Mutations in a minibinder against a Legionella phage envelope protein

The target, a phage envelope protein from Legionella or possibly one domain of it: MMPTKFLNRFFLILLFISTTLFAQGNEVQQQIKALCMDRYRAPGDFVQFTNKLMKLGIIRQTYDVTNDELAFYSKDSMLSHFPAAQLDKSIDKNSFIFGESLDLDILKNAIDKFDHNKLSVVAFHKEVARAGVVYVSVYLKQRKIYYLSQNGQFFLESY

The starting binder, 87 residues long: MRERRGVEEAERIYDAYLEALARGDLESVYRLMFELEKALREAGGGAEEAIRRLEERARERRSEISPPSYPVAQFALLEARIVLEEE

Predicted structure:
Amino acid sequence: MMPTKFLNRFFLILLFISTTLFAQGNEVQQQIKALCMDRYRAPGDFVQFTNKLMKLGIIRQTYDVTNDELAFYSKDSMLSHFPAAQLDKSIDKNSFIFGESLDLDILKNAIDKFDHNKLSVVAFHKEVARAGVVYVSVYLKQRKIYYLSQNGQFFLESY
Amino acid sequence: MRERRGVEEAERIYDAYLEALARGDLESVYRLMFELEKALREAGGGAEEAIRRLEERARERRSEISPPSYPVAQFALLEARIVLEEE
């Protein structure tokens, strides 16, 4: 006799429906965070990552290195922001040591290593800070990344 | 005219942005960056001169902004130039 197992299955269906409705109410922000979790867990093809963000309507993504804060913008508004530490708890912005000026050798080496999976995300953030970068802005349609240093210099990367 | 209102609004928004930076109000900082870009777009032909005045404003108020946040204040104006040119 299986009445208890039937009731448990029904209960699980109701719980799943409730969870789905909650997720739909915050879908874009949750989808942004899910894409970022995947990126931080297994850094892969950056072009594919930004294509997925563009499908959600994102045209600009920023990283405030000093505050460890990601932000995401549509053409109409800022849609979401959250600390990168939510994606990888080992990130500690208080451990970042910032260079006083833009050091292109450090920055380009960090980018190259990160693109070839030779740096963790945490190590990459630390190297970006050490290169003197305080703010990063990705323009998704244009395939451009601006790395801004403390002294107002910047490096432009096309991807 | 709309351009004059856009310049005046950009100046007001930038001051609010600098105050939000000073107190660490990140929600306001990121929202006001977007609003600044909108106001400068409305300023039309006045936008470049408005940006130059805001750059000077940031230098004048440098001592009120923490050292890690000062490049961010300057970057908001660089981003505004980029957005206006991309359109």

The site consisted mainly of the target's β-strands and adjoining loops. Binder helix 2 lay over target D64, E69, Y73 and H81, while helix 4 crossed a patch rich in aromatic residues, including target Y135, Y139, Y146 and F154. Target R60 sat between the two regions.

All structures and binding outcomes here were predicted by computer, not measured. Each design was made from, and compared with, the best one so far, called the reference. Residues belong to the binder unless marked as the target's.

1. E27H replaced a helix 2 glutamate that hydrogen-bonded to target H81. Compared with the starting binder, it produced tighter predicted binding. Histidine kept the hydrogen bond and also rested against target H81, so the added ring contact probably explained the gain. This design became the reference.

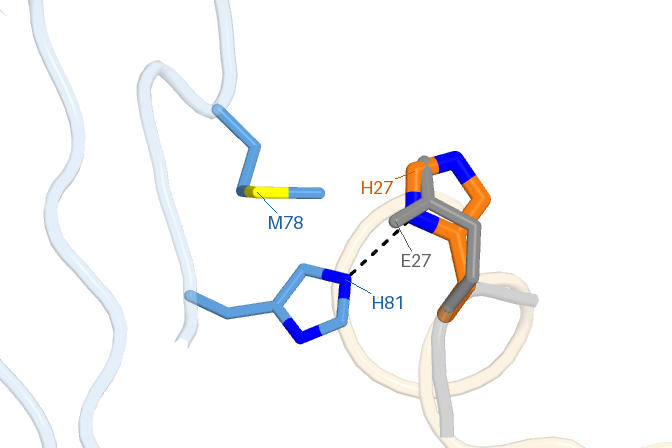
E27H beside target M78 and H81, with the old side chain in gray, the new one in orange and target residues in blue. Dashes in these pictures mark polar contacts in a single prediction; the description keeps to bonds found in a majority of the models.

2. H27Q removed the ring that both bonded to and lay against target H81. It yielded a much looser predicted binder. Glutamine preserved only the hydrogen bond, suggesting that a polar link alone was not enough. H27 stayed.

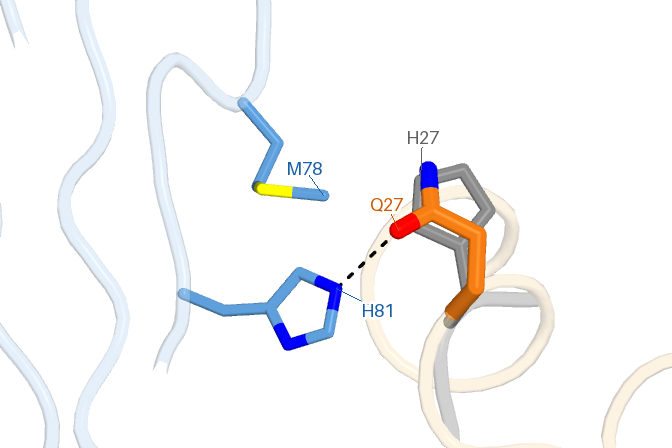
H27Q with target M78 and H81.

3. E79A shortened a helix 4 glutamate that formed a salt bridge with target R60 and hydrogen bonds to target Y135, S137 and Y139. The variant's modelled grip loosened greatly. Alanine only grazed target Y139, the binder shifted, and H27 lost its bond to target H81. The carboxylate network probably helped hold the whole binder in position.

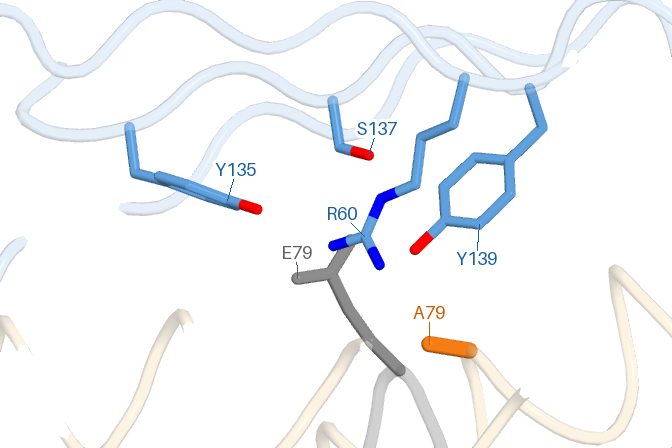
E79A with target R60, Y135, S137 and Y139.

4. H27W put a larger ring in place of the histidine paired with target H81. With it introduced, predicted affinity fell sharply. Tryptophan touched target M78 and H81 but made no hydrogen bond. Taken with design 2, this suggested that histidine suited the position by supplying both a bond and a compact contact surface.

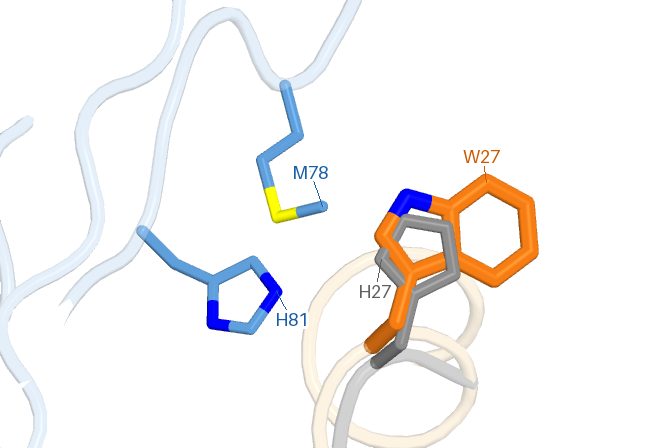
H27W with target M78 and H81.

5. G46R/E55S/V72I changed two helix 3 residues with no lasting target contact and a helix 4 valine that brushed target V134, Y135 and L148. The result was an improvement in predicted binding. I72 settled against target V134 and Y135, and P68 met target T66, while R46 and S55 stayed clear of the interface. Fuller hydrophobic contact by isoleucine was a plausible cause, but no design isolated it. All three mutations entered the reference.

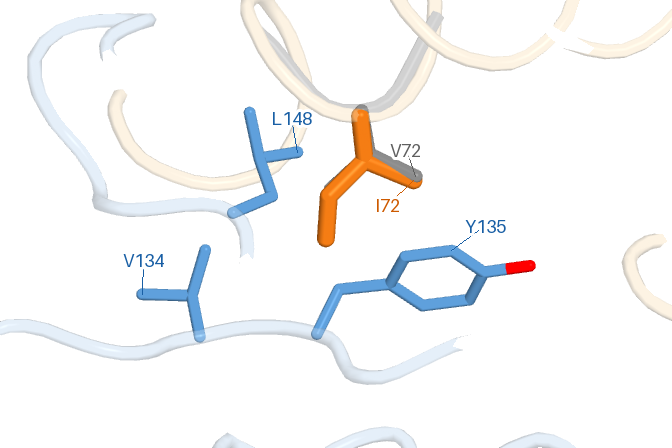
V72I with target V134, Y135 and L148.

6. R31S/P68L/P71N replaced a helix 2 arginine that skimmed target M78 and two helix 4 prolines touching target T66 and Q150, respectively. Predicted binding was about equivalent to that of the reference. L68 additionally reached target V134 and Q150, and N71 bonded to the backbone of target Q150, but I72 lost its contacts. Gains and losses may have cancelled, and the reference was kept.

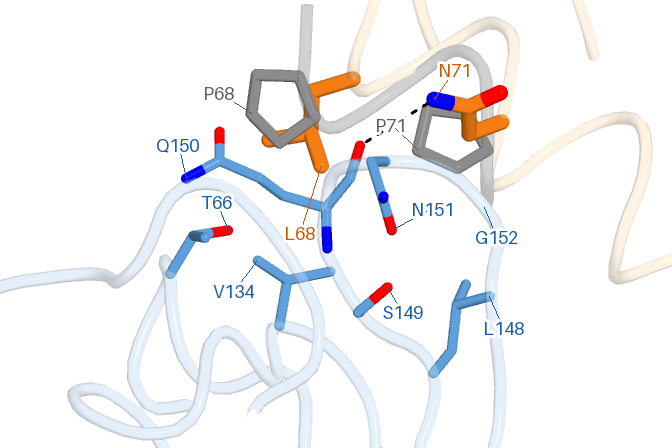
P71N and P68L with target T66, V134 and L148 to G152.

7. F75E substituted an acid for the helix 4 phenylalanine nestled among target Y135, Y146, L148 and F154. It yielded a far looser predicted binder, which could not be placed reliably on the target. Its contacts were therefore uncertain, but burying a charge in this largely hydrophobic patch would be expected to cost heavily.

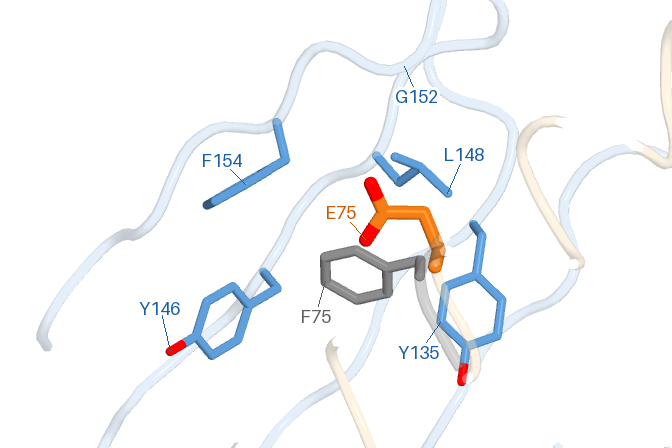
F75E, laid onto the earlier design's pose, with target Y135, Y146, L148, G152 and F154.

8. I82V trimmed a methylene from a helix 4 residue lying against target Y139 and Y146. The predicted grip loosened. Valine still reached both tyrosines, so the contacts gave no clear explanation, although the smaller side chain may have filled the space less well.

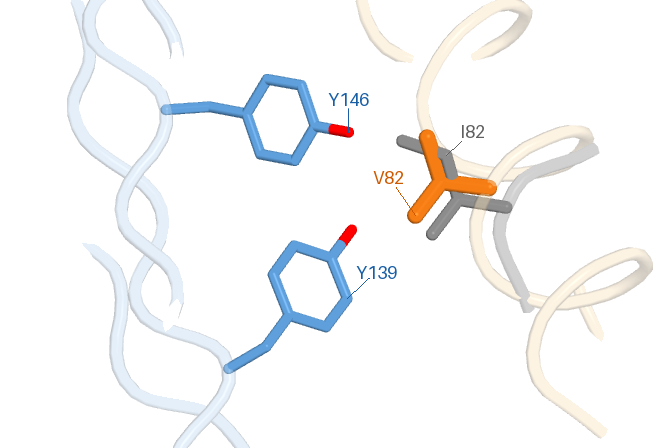
I82V with target Y139 and Y146.

9. R31F/F75Y/E79P altered the arginine near target M78, the phenylalanine in the aromatic patch and the glutamate bridging to target R60. Predicted affinity fell. Y75 bonded to the backbone of target Y146 but left target Y135 and F154, while P79 lacked the glutamate's polar links and could have strained the helix. The three effects could not be separated.

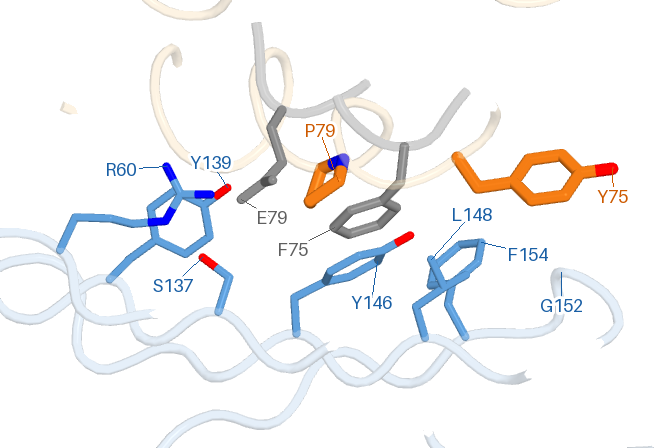
F75Y and E79P with target R60, S137, Y139, Y146, L148, G152 and F154.

10. P71G removed the proline ring resting on target Q150. What followed was a steep decline in predicted binding. Glycine made no persistent contact, I72 lost target V134, and E79 lost its bond to target Y135. The missing side chain and a more flexible backbone may both have unsettled this end of helix 4.

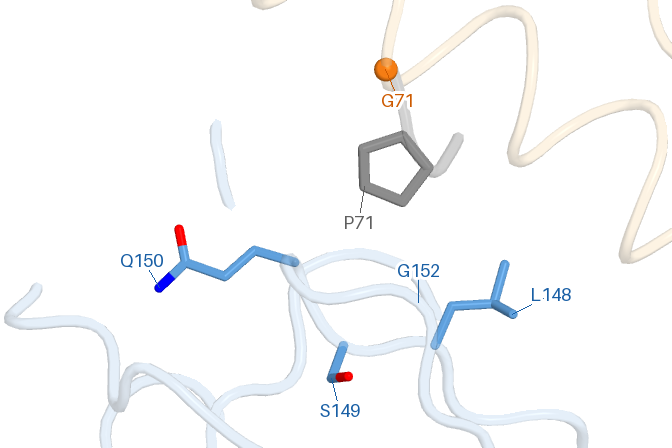
P71G with target L148, S149, Q150 and G152.

11. Y30F deleted the hydroxyl from a helix 2 tyrosine that hydrogen-bonded to target D64 and, through a backbone contact, to target Y73, while touching target E69, A71, M78 and H81. It produced much looser predicted binding. Phenylalanine retained most of the ring contacts but neither bond, pointing to the hydroxyl as an important anchor.

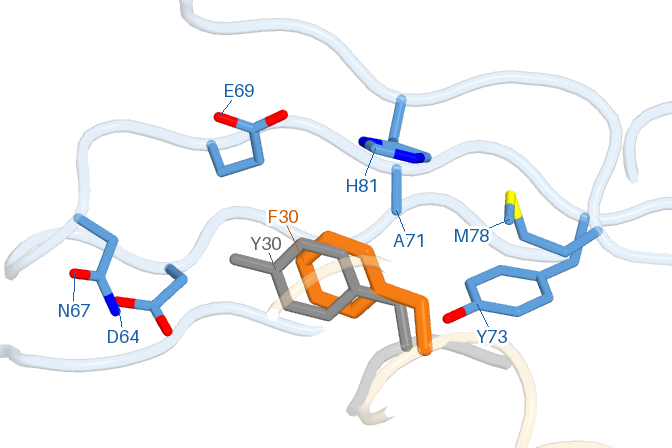
Y30F with target D64, N67, E69, A71, Y73, M78 and H81.

12. V83M lengthened a helix 4 residue that only brushed target R60 and Y139. It yielded a much looser predicted binder. Methionine made fuller contact with target Y139, while M33 moved from target Y73 to Y135 and P68 left target T66. These modest changes did not explain so large a loss.

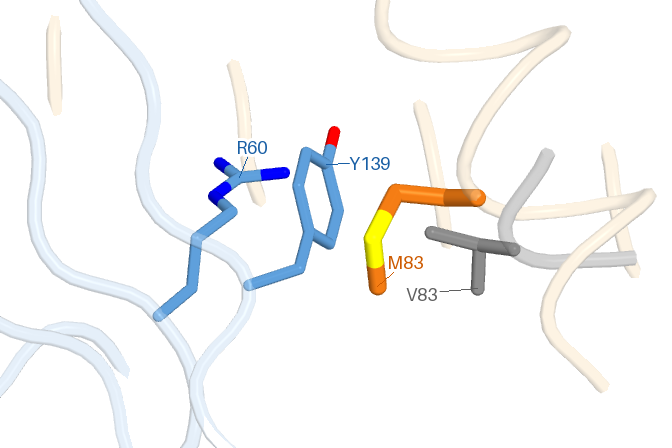
V83M with target R60 and Y139.

13. H27E/F34A/P71Y changed the partner of target H81, a helix 2 phenylalanine covering target Y73 and K75 to S77, and the proline at target Q150. The modelled grip loosened. E27 kept only the hydrogen bond, A34 lost target K75 and D76, and Y71 lay against target N151 and G152 instead. Reversing design 1 probably contributed, but the other mutations' shares were unknown.

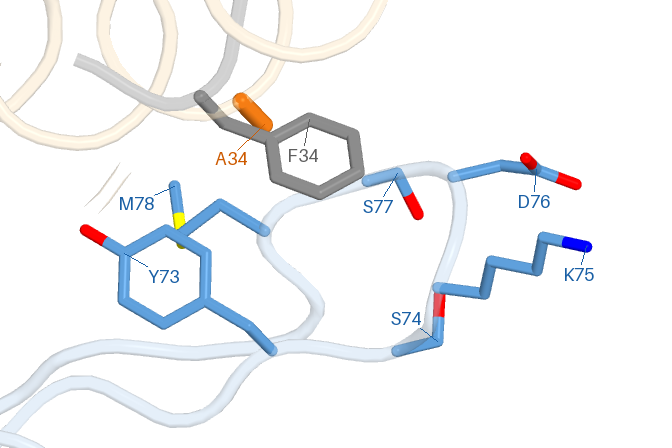
F34A with target Y73 and S74 to M78.

14. F34H/E79T/I82T replaced that same phenylalanine, the glutamate paired with target R60 and the isoleucine between target Y139 and Y146. Predicted affinity fell steeply. H34 retained only target Y73, and T79 lost the polar network, although T82 gained a bond to target Y146. The binder shifted as in design 3, making the missing carboxylate a likely contributor.

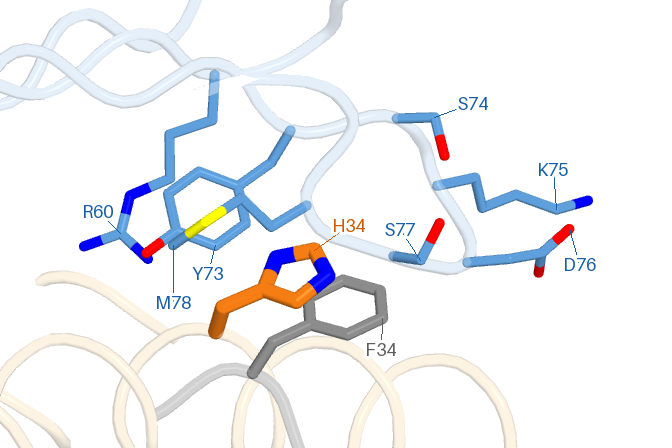
F34H with target R60, Y73 and S74 to M78.

15. L78R put a charged side chain in place of the helix 4 leucine touching target F154. The result was a large decline in predicted binding. Arginine found no stable partner on the target, suggesting that the position needed a hydrophobic group to cover the phenyl ring.

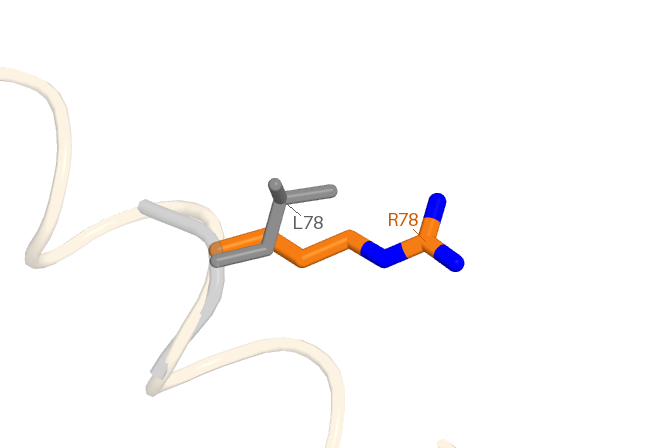
L78R, with the old binder laid onto the new pose and no target residue near enough to draw.

16. P71A exchanged the proline against target Q150 for a methyl side chain. Compared with the reference, it produced tighter predicted binding. Alanine kept that contact, and P68 took over from I72 at target V134. Unlike glycine, alanine may have favored the helix while still touching the target, though the contacts alone did not explain the gain. This design became the reference.

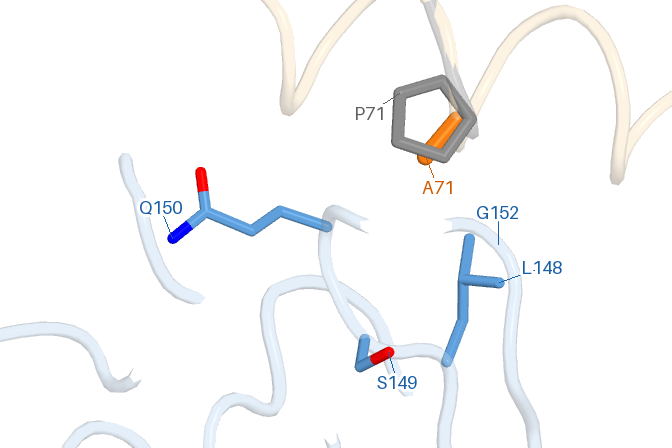
P71A with target L148, S149, Q150 and G152.

17. H27N/F75Y/E79K changed the residues engaging target H81, the aromatic patch and target R60. It yielded a far looser predicted binder. N27 preserved histidine's contacts, but Y75 lost target Y146 and F154, and K79 kept only the bond to target S137 from the polar network. Repulsion between lysine and target R60 was plausible, although not tested alone.

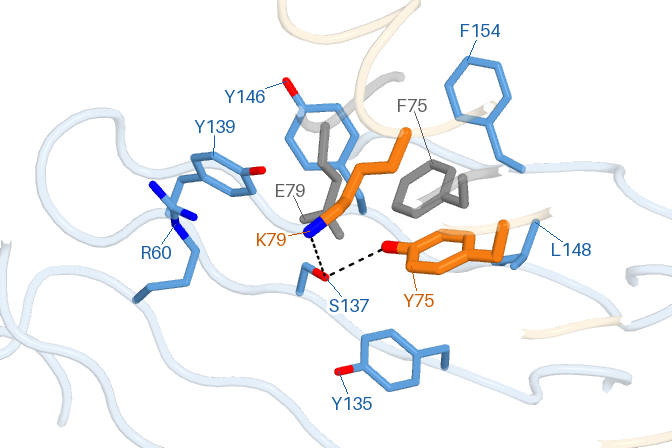
F75Y and E79K with target R60, Y135, S137, Y139, Y146, L148 and F154.

18. R31Y/F75Y/E86L replaced the arginine near target M78, the central phenylalanine and a helix 4 glutamate bonded to target Q142. The predicted grip loosened greatly. L86 touched target Y139 and Q142 without the bond, Y75 lost target F154, and E79 lost its bond to target Y135. Every F75Y design lost the contact with target F154 and fared worse, but each carried other mutations.

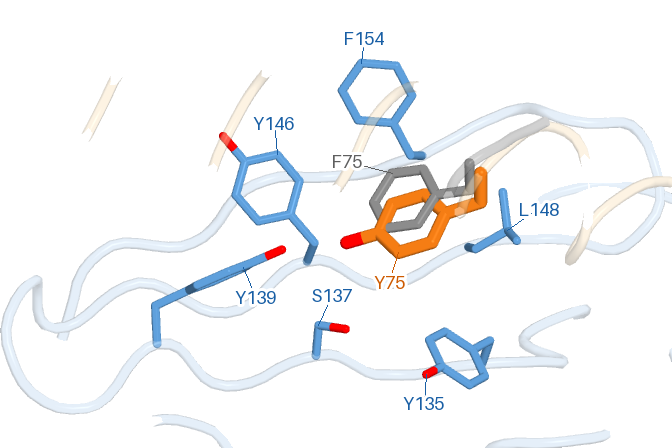
F75Y with target Y135, S137, Y139, Y146, L148 and F154.

The best design overall was design 16, carrying E27H/G46R/E55S/P71A/V72I. Its interface was modelled with confidence, and it was predicted to bind far better than the starting binder.

Its sequence: MRERRGVEEAERIYDAYLEALARGDLHSVYRLMFELEKALREAGGRAEEAIRRLSERARERRSEISPPSYAIAQFALLEARIVLEEE

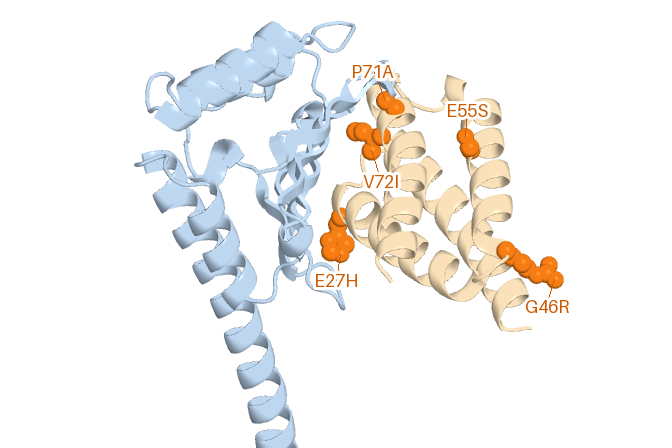
The final complex, with the target in pale blue, the binder in pale orange and side chains that differ from the start as orange spheres.

Against this target, the predictions favored polar anchors set among well-fitted hydrophobic contacts. On helix 2, they favored histidine at 27 for target H81 and tyrosine at 30 for target D64, with F34 retained over the neighboring loop. On helix 4, they favored glutamate at 79 for target R60 and the nearby hydroxyls, phenylalanine at 75 in the aromatic patch, leucine at 78 against target F154, and isoleucine at 82 against the tyrosines. Alanine was preferred at 71, while I72 had support only in combination. The changes to avoid, by these predictions, were a charge at 75 or 78, loss of the carboxylate at 79 or the hydroxyl at 30, glutamine or tryptophan at 27, glycine at 71, a smaller residue at 82 and methionine at 83.